Editing a nanobody against a Photobacterium YfcL family protein

The surface this nanobody covers on its target, a YfcL family protein from Photobacterium, is mostly helical. Hydrophobic side chains and small glycines share it with several acidic residues, and a short stretch of loop also contributes.

Target sequence: MTIQEFEEKLLQLIDDGIDTATDDELFAGGYLRGHISLAAADCESKNELQLSVMKAKVEQSIIDAKSELSPYDYTLVNLMYKNVFTKI

Starting nanobody sequence: QWQLVESGGGLVQAGGSLRLSCTASGFTVPINMMGWYRQTAGNEREWVAFIFFSGHTWYADSVKGRFTISRDNAKNTVYLQMNSLKPEDTAVYYCAARTPDPDHRRHWGQGTPVTVSS

Numbering is sequential along each chain rather than by an antibody scheme. All structures and effects on binding here are computed estimates, not measurements. Each variant is made from the best design so far, called the incumbent, and compared with it.

W58F edits the binder's CDR2, where Trp58 lies against target Ile14, Ile18, Leu26, Gly29, Gly30 and Arg33 and hydrogen-bonds to Asp15. Were the binder to take on this edit, the predicted result would be a loss of binding. The variant cannot be placed reliably on the target, so its contacts are unknown. Phenylalanine probably covers less of the patch, and it has no ring NH to offer Asp15.

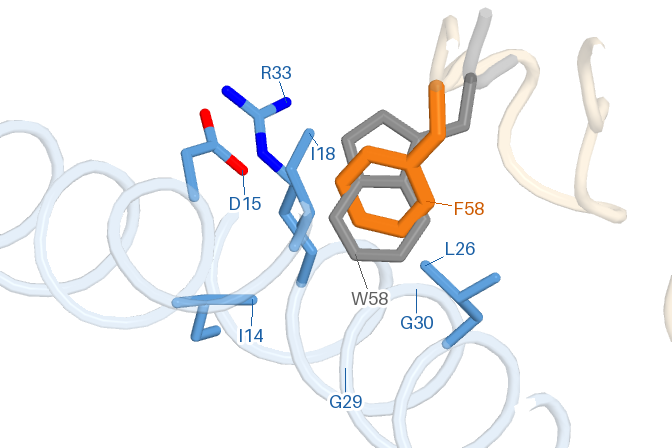
W58F, with the old side chain in gray, the new one in orange, and target Ile14, Asp15, Ile18, Leu26 and their neighbours in blue. The close-ups each come from a single predicted structure, whose polar contacts are dashed; the description keeps to bonds found in a majority of the models.

F52D puts an acid in place of a CDR2 ring that touches target Phe27, Gly30 and Tyr31. Judged against the incumbent, it confers diminished binding in the prediction. No dependable bound arrangement emerges. A carboxylate is costly to strip of water and is probably a poor partner for these aromatic residues.

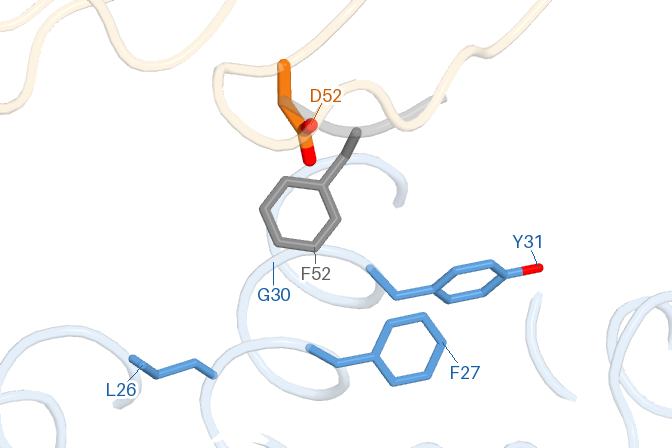
F52D beside target Leu26, Phe27, Gly30 and Tyr31.

P100H changes a CDR3 proline that rests against target Glu68 and Leu69. Following the edit, the modelled complex shows essentially unchanged binding, and the incumbent stays. His100 keeps both contacts and hydrogen-bonds to the Glu68 backbone. However, binder Asn32 loses its own bond to that backbone, while binder Phe50 and Phe52 lose contact with target Leu26 and Tyr31, respectively. The gain and losses may cancel.

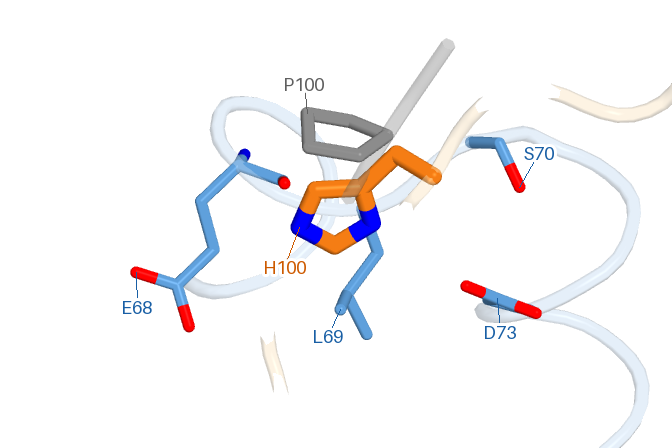
P100H near target Glu68, Leu69, Ser70 and Asp73.

H56L replaces a CDR2 histidine that sits against target Arg33. The variant's predicted affinity probably sinks below the incumbent's. Its placement is uncertain, but a flat, polar ring plausibly suits the arginine better than a branched hydrocarbon that cannot hydrogen-bond.

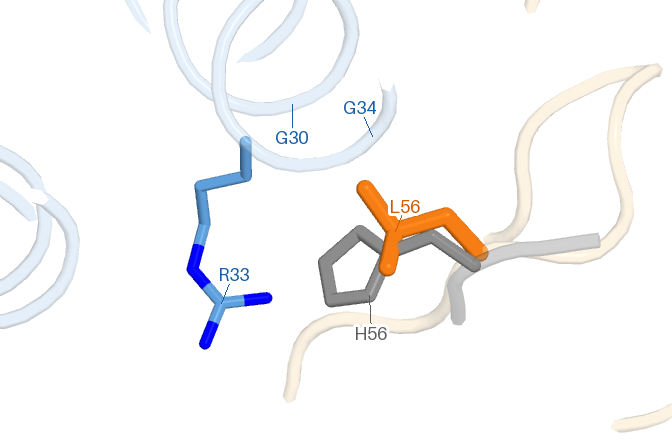
H56L with target Gly30, Arg33 and Gly34.

N32K alters CDR1, where Asn32 touches target Phe27 and bonds to the Glu68 backbone. The variant's computed hold is neither clearly firmer nor looser than the incumbent's, so the edit is not kept. Lys32 only grazes those two residues, which suggests that the asparagine's contacts contribute little.

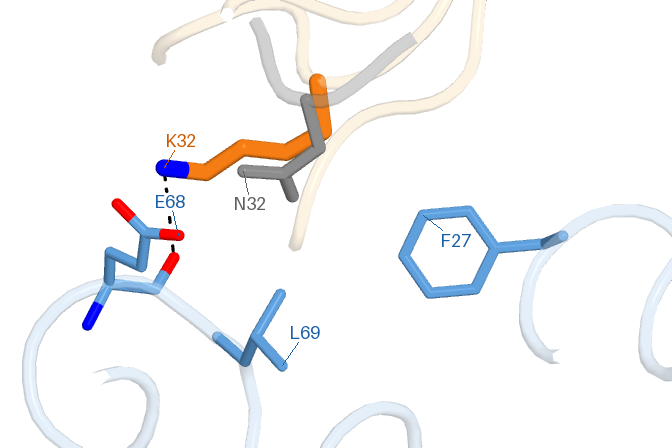
N32K near target Phe27, Glu68 and Leu69.

R98I removes a CDR3 arginine that forms salt bridges with target Asp24 and Asp73 and leans on Phe27. Following this edit, the binder is expected to bind less tightly. The prediction does not settle on a trustworthy complex. Isoleucine might still meet Phe27, but it cannot pair with either acid.

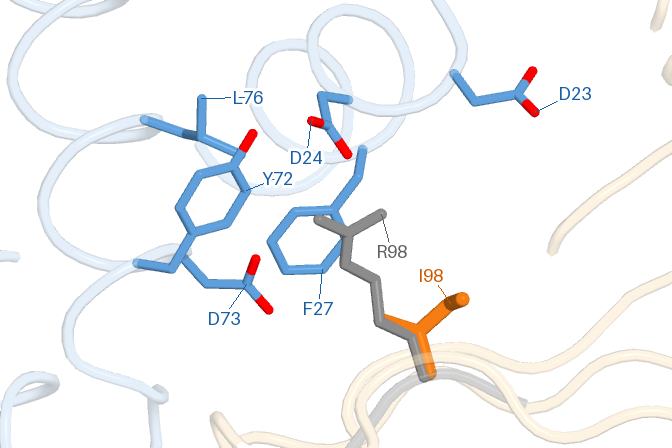
R98I laid onto the earlier design's pose, with target Asp24, Phe27, Asp73 and nearby residues.

F52N puts a small, neutral amide where binder Phe52 meets target Phe27, Gly30 and Tyr31. Were the binder to adopt it, the result would be a large predicted loss of binding. This variant has no reliable placement either. Since asparagine is uncharged, charge alone is unlikely to explain the aspartate result, and the shared problem is probably the missing hydrophobic ring.

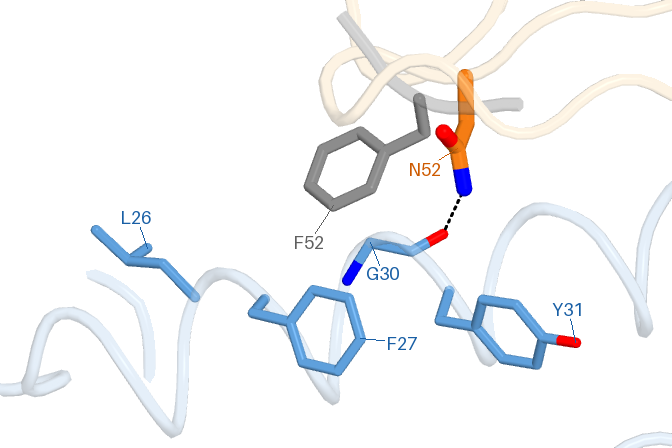
F52N beside target Leu26, Phe27, Gly30 and Tyr31.

T99N edits a CDR3 threonine that only brushes target Asp73. Against the incumbent, it confers diminished computed binding. The bound geometry is uncertain, and so slight an original contact does not explain the loss. An effect on the loop's shape beside binder Arg98 is one possibility.

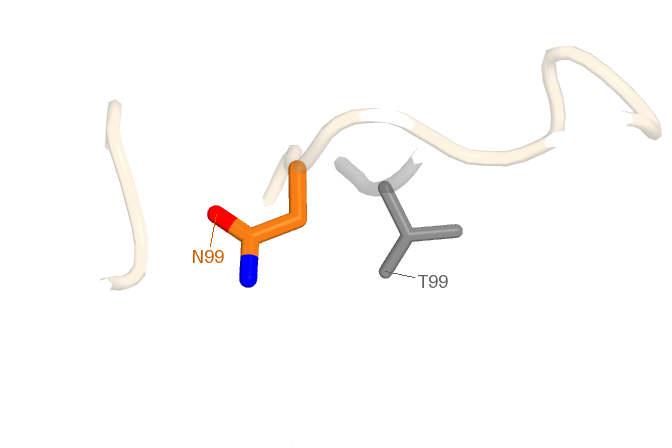
T99N, with no target residue close enough to be drawn.

R98V substitutes a short, branched side chain for the arginine that reaches target Asp24, Asp73 and Phe27. Following the edit, the modelled complex shows impaired binding. No contacts can be assigned with confidence, but as with isoleucine, losing the salt bridges is the likely cost.

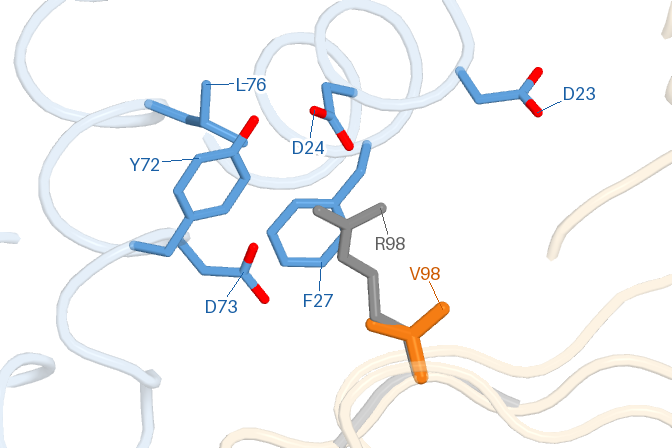
R98V laid onto the earlier design's pose, among target residues including Asp24, Phe27 and Asp73.

R98H offers those same target acids and Phe27 a polar ring in place of arginine. This variant's predicted affinity probably falls below the incumbent's. Its position on the target is again unresolved. Histidine is shorter and mostly uncharged at neutral pH, so polarity alone seems unable to replace arginine's reach and charge.

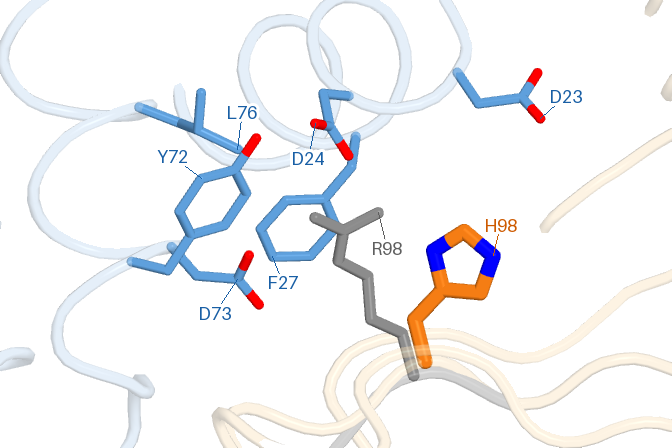
R98H laid onto the earlier design's pose, with target Asp23, Asp24, Phe27, Tyr72, Asp73 and Leu76.

S54D changes a CDR2 serine in glancing contact with target Gly34. Judged against the incumbent, the variant's modelled hold is firmer, and it becomes the new incumbent. Asp54 makes no consistent target contact, but binder His56 gains a hydrogen bond to the backbone of target Gly30. The benefit may therefore be indirect, through a small adjustment of CDR2.

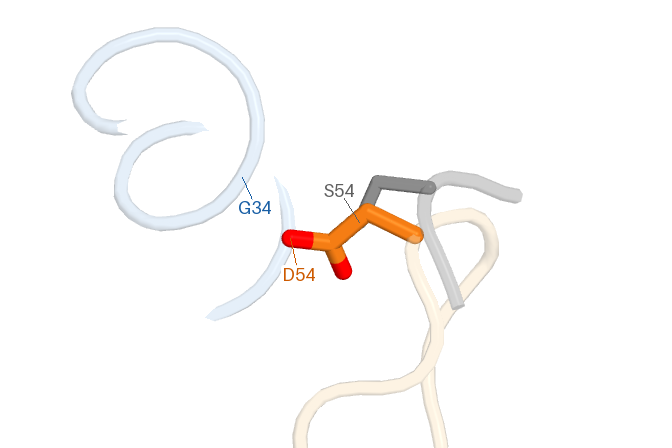
S54D near target Gly34.

R106Y, made with S54D in place, replaces a CDR3 arginine that lies against target Asp23 and forms a salt bridge with it. Following this edit, the binder is predicted to bind much more tightly, and S54D+R106Y becomes the incumbent. Tyr106 stays against Asp23 and hydrogen-bonds to its backbone. Elsewhere, binder Asp54 now touches target Leu38, and binder His56 trades its bond to Gly30 for one to target Arg33. A rigid ring may seat better here than a flexible charged chain, although the CDR2 shifts could also contribute. An exposed salt bridge competes with water and can be worth less than it appears.

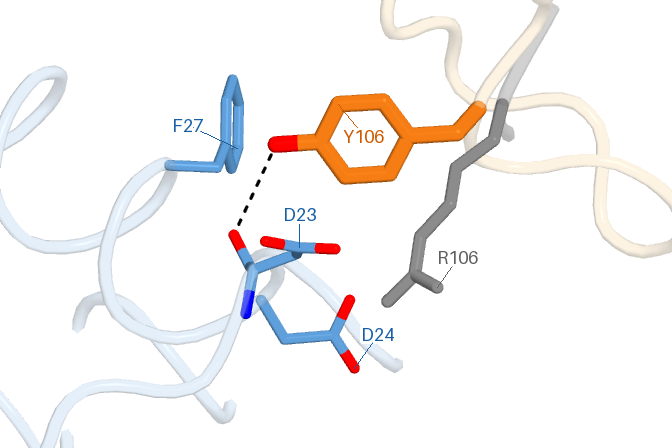
R106Y with target Asp23, Asp24 and Phe27.

F52D is now applied to this incumbent, in which Phe52 still touches target Phe27, Gly30 and Tyr31. Were the binder to take it on, the computed result would be a large loss of binding. No credible docked structure results, suggesting that the two retained edits do not relieve the need for a hydrophobic residue here.

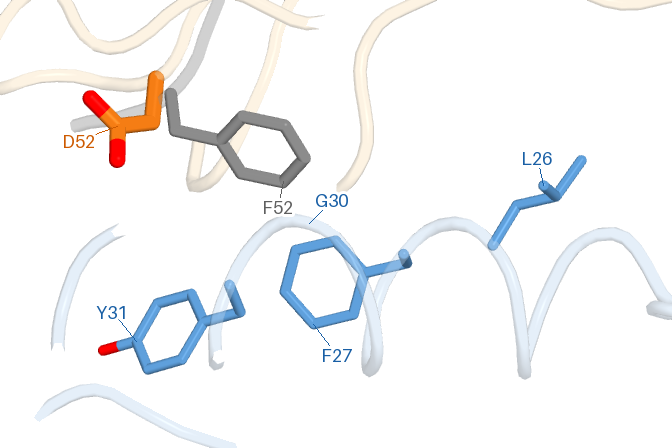
F52D laid onto the earlier design's pose, beside target Leu26, Phe27, Gly30 and Tyr31.

I31G removes a CDR1 side chain that has no lasting contact with the target. Judged against the incumbent, it confers improved predicted binding and is carried forward with S54D+R106Y. Gly31 makes no regular contact either, but CDR2 shifts. Binder Phe53 gains contacts with target Gly34, His35 and Leu38, while binder Phe52 leaves Phe27 and Tyr31, and binder Asp54 leaves Leu38. Glycine's small size and backbone freedom may let the neighbouring loop settle differently.

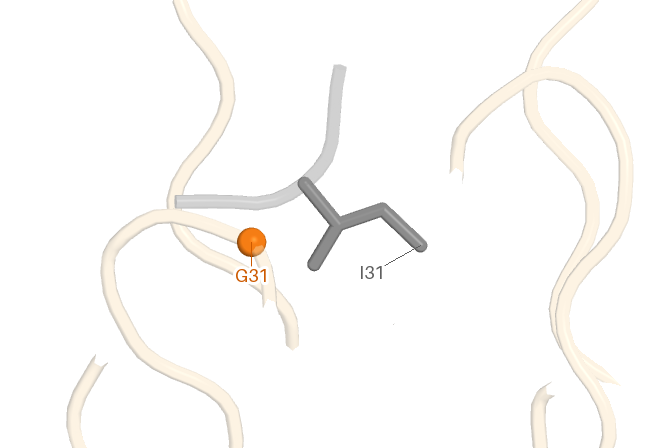
I31G, with no target residue near enough to appear.

W58Y puts tyrosine in place of the tryptophan that spans target Ile14, Ile18, Leu26, Gly29, Gly30 and Arg33 and bonds to Asp15. Following the edit, the modelled complex shows severely impaired binding. The variant cannot be positioned with confidence. Tyrosine can donate a hydrogen bond, yet like phenylalanine it falls short, so the size and geometry of tryptophan's double ring probably matter.

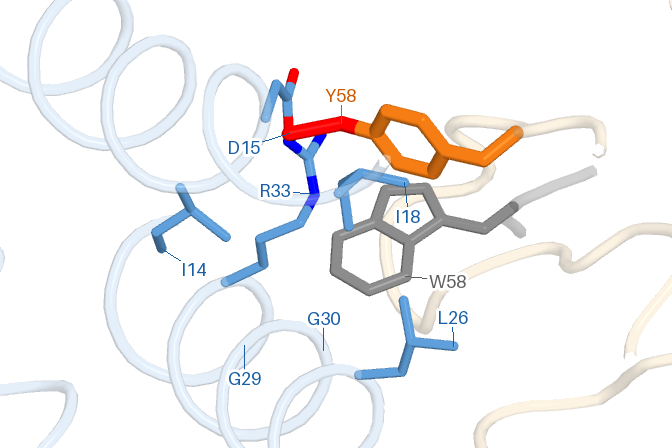
W58Y among target Ile14, Asp15, Ile18, Leu26, Gly29, Gly30 and Arg33.

D54S restores the original serine where binder Asp54 now rests against target Gly34. The variant's predicted affinity probably stays level with the incumbent's, and Asp54 is retained. Ser54 only skims target Gly34 and Leu38, while binder Phe52 regains target Phe27. The earlier advantage of aspartate seems to depend on the rest of the sequence.

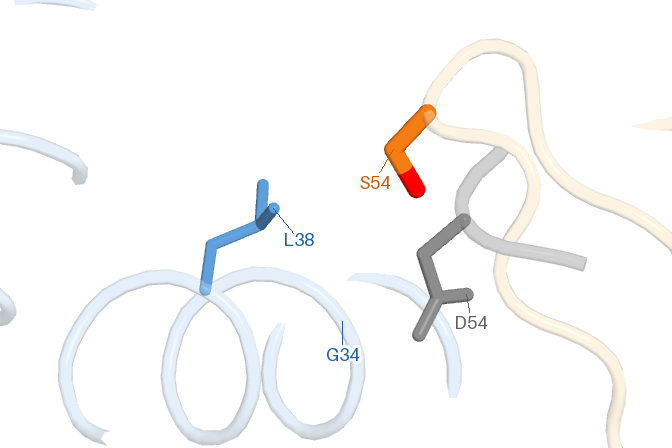
D54S near target Gly34 and Leu38.

The best design overall is I31G+S54D+R106Y, which has a confidently modelled interface and is predicted to bind far better than the start.

Final nanobody sequence: QWQLVESGGGLVQAGGSLRLSCTASGFTVPGNMMGWYRQTAGNEREWVAFIFFDGHTWYADSVKGRFTISRDNAKNTVYLQMNSLKPEDTAVYYCAARTPDPDHRYHWGQGTPVTVSS

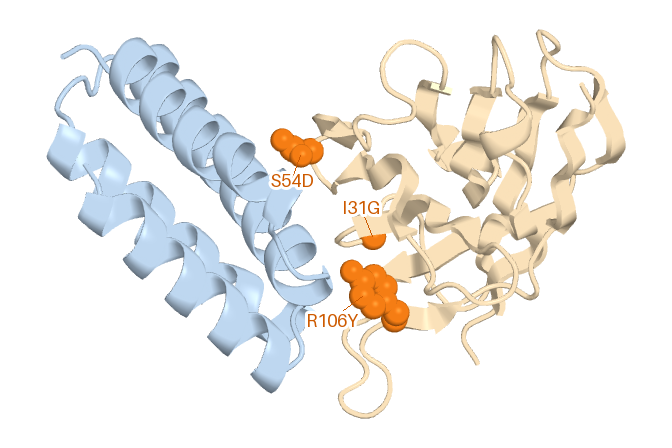
The whole final complex, with the target in pale blue, the binder in pale orange, and side chains that differ from the start as orange spheres.

Against this target, the predictions favor an aromatic CDR2 laid over the glycine-rich helical surface. Binder position 58 prefers tryptophan, which covers the hydrophobic patch and bonds to target Asp15. Position 52 prefers phenylalanine to the small polar residues tried, and position 56 prefers histidine to leucine beside target Arg33. Binder Phe53 extends the contact across target Tyr31, Gly34, His35 and Leu38. Binder Met33, Trp47 and Phe50 add hydrophobic contacts around target Ile18, Leu26 and Phe27, though they and Phe53 are untested by edits.

On the acidic side, the predictions favor arginine at binder position 98, bridging target Asp24 and Asp73. In the final model, binder Arg105 also pairs with Asp24, and binder Tyr37 bonds to target Asp23. Not every acid needs a positive partner, since tyrosine is favored over arginine at binder position 106, even though its Asp23 contact is not among those of the final model. Glycine is favored at binder position 31, apparently indirectly, while positions 32, 54 and 100 show some tolerance. The edits to avoid, by these predictions, are a smaller ring at 58, a small polar residue at 52, leucine at 56, a shorter uncharged side chain at 98, and asparagine at 99.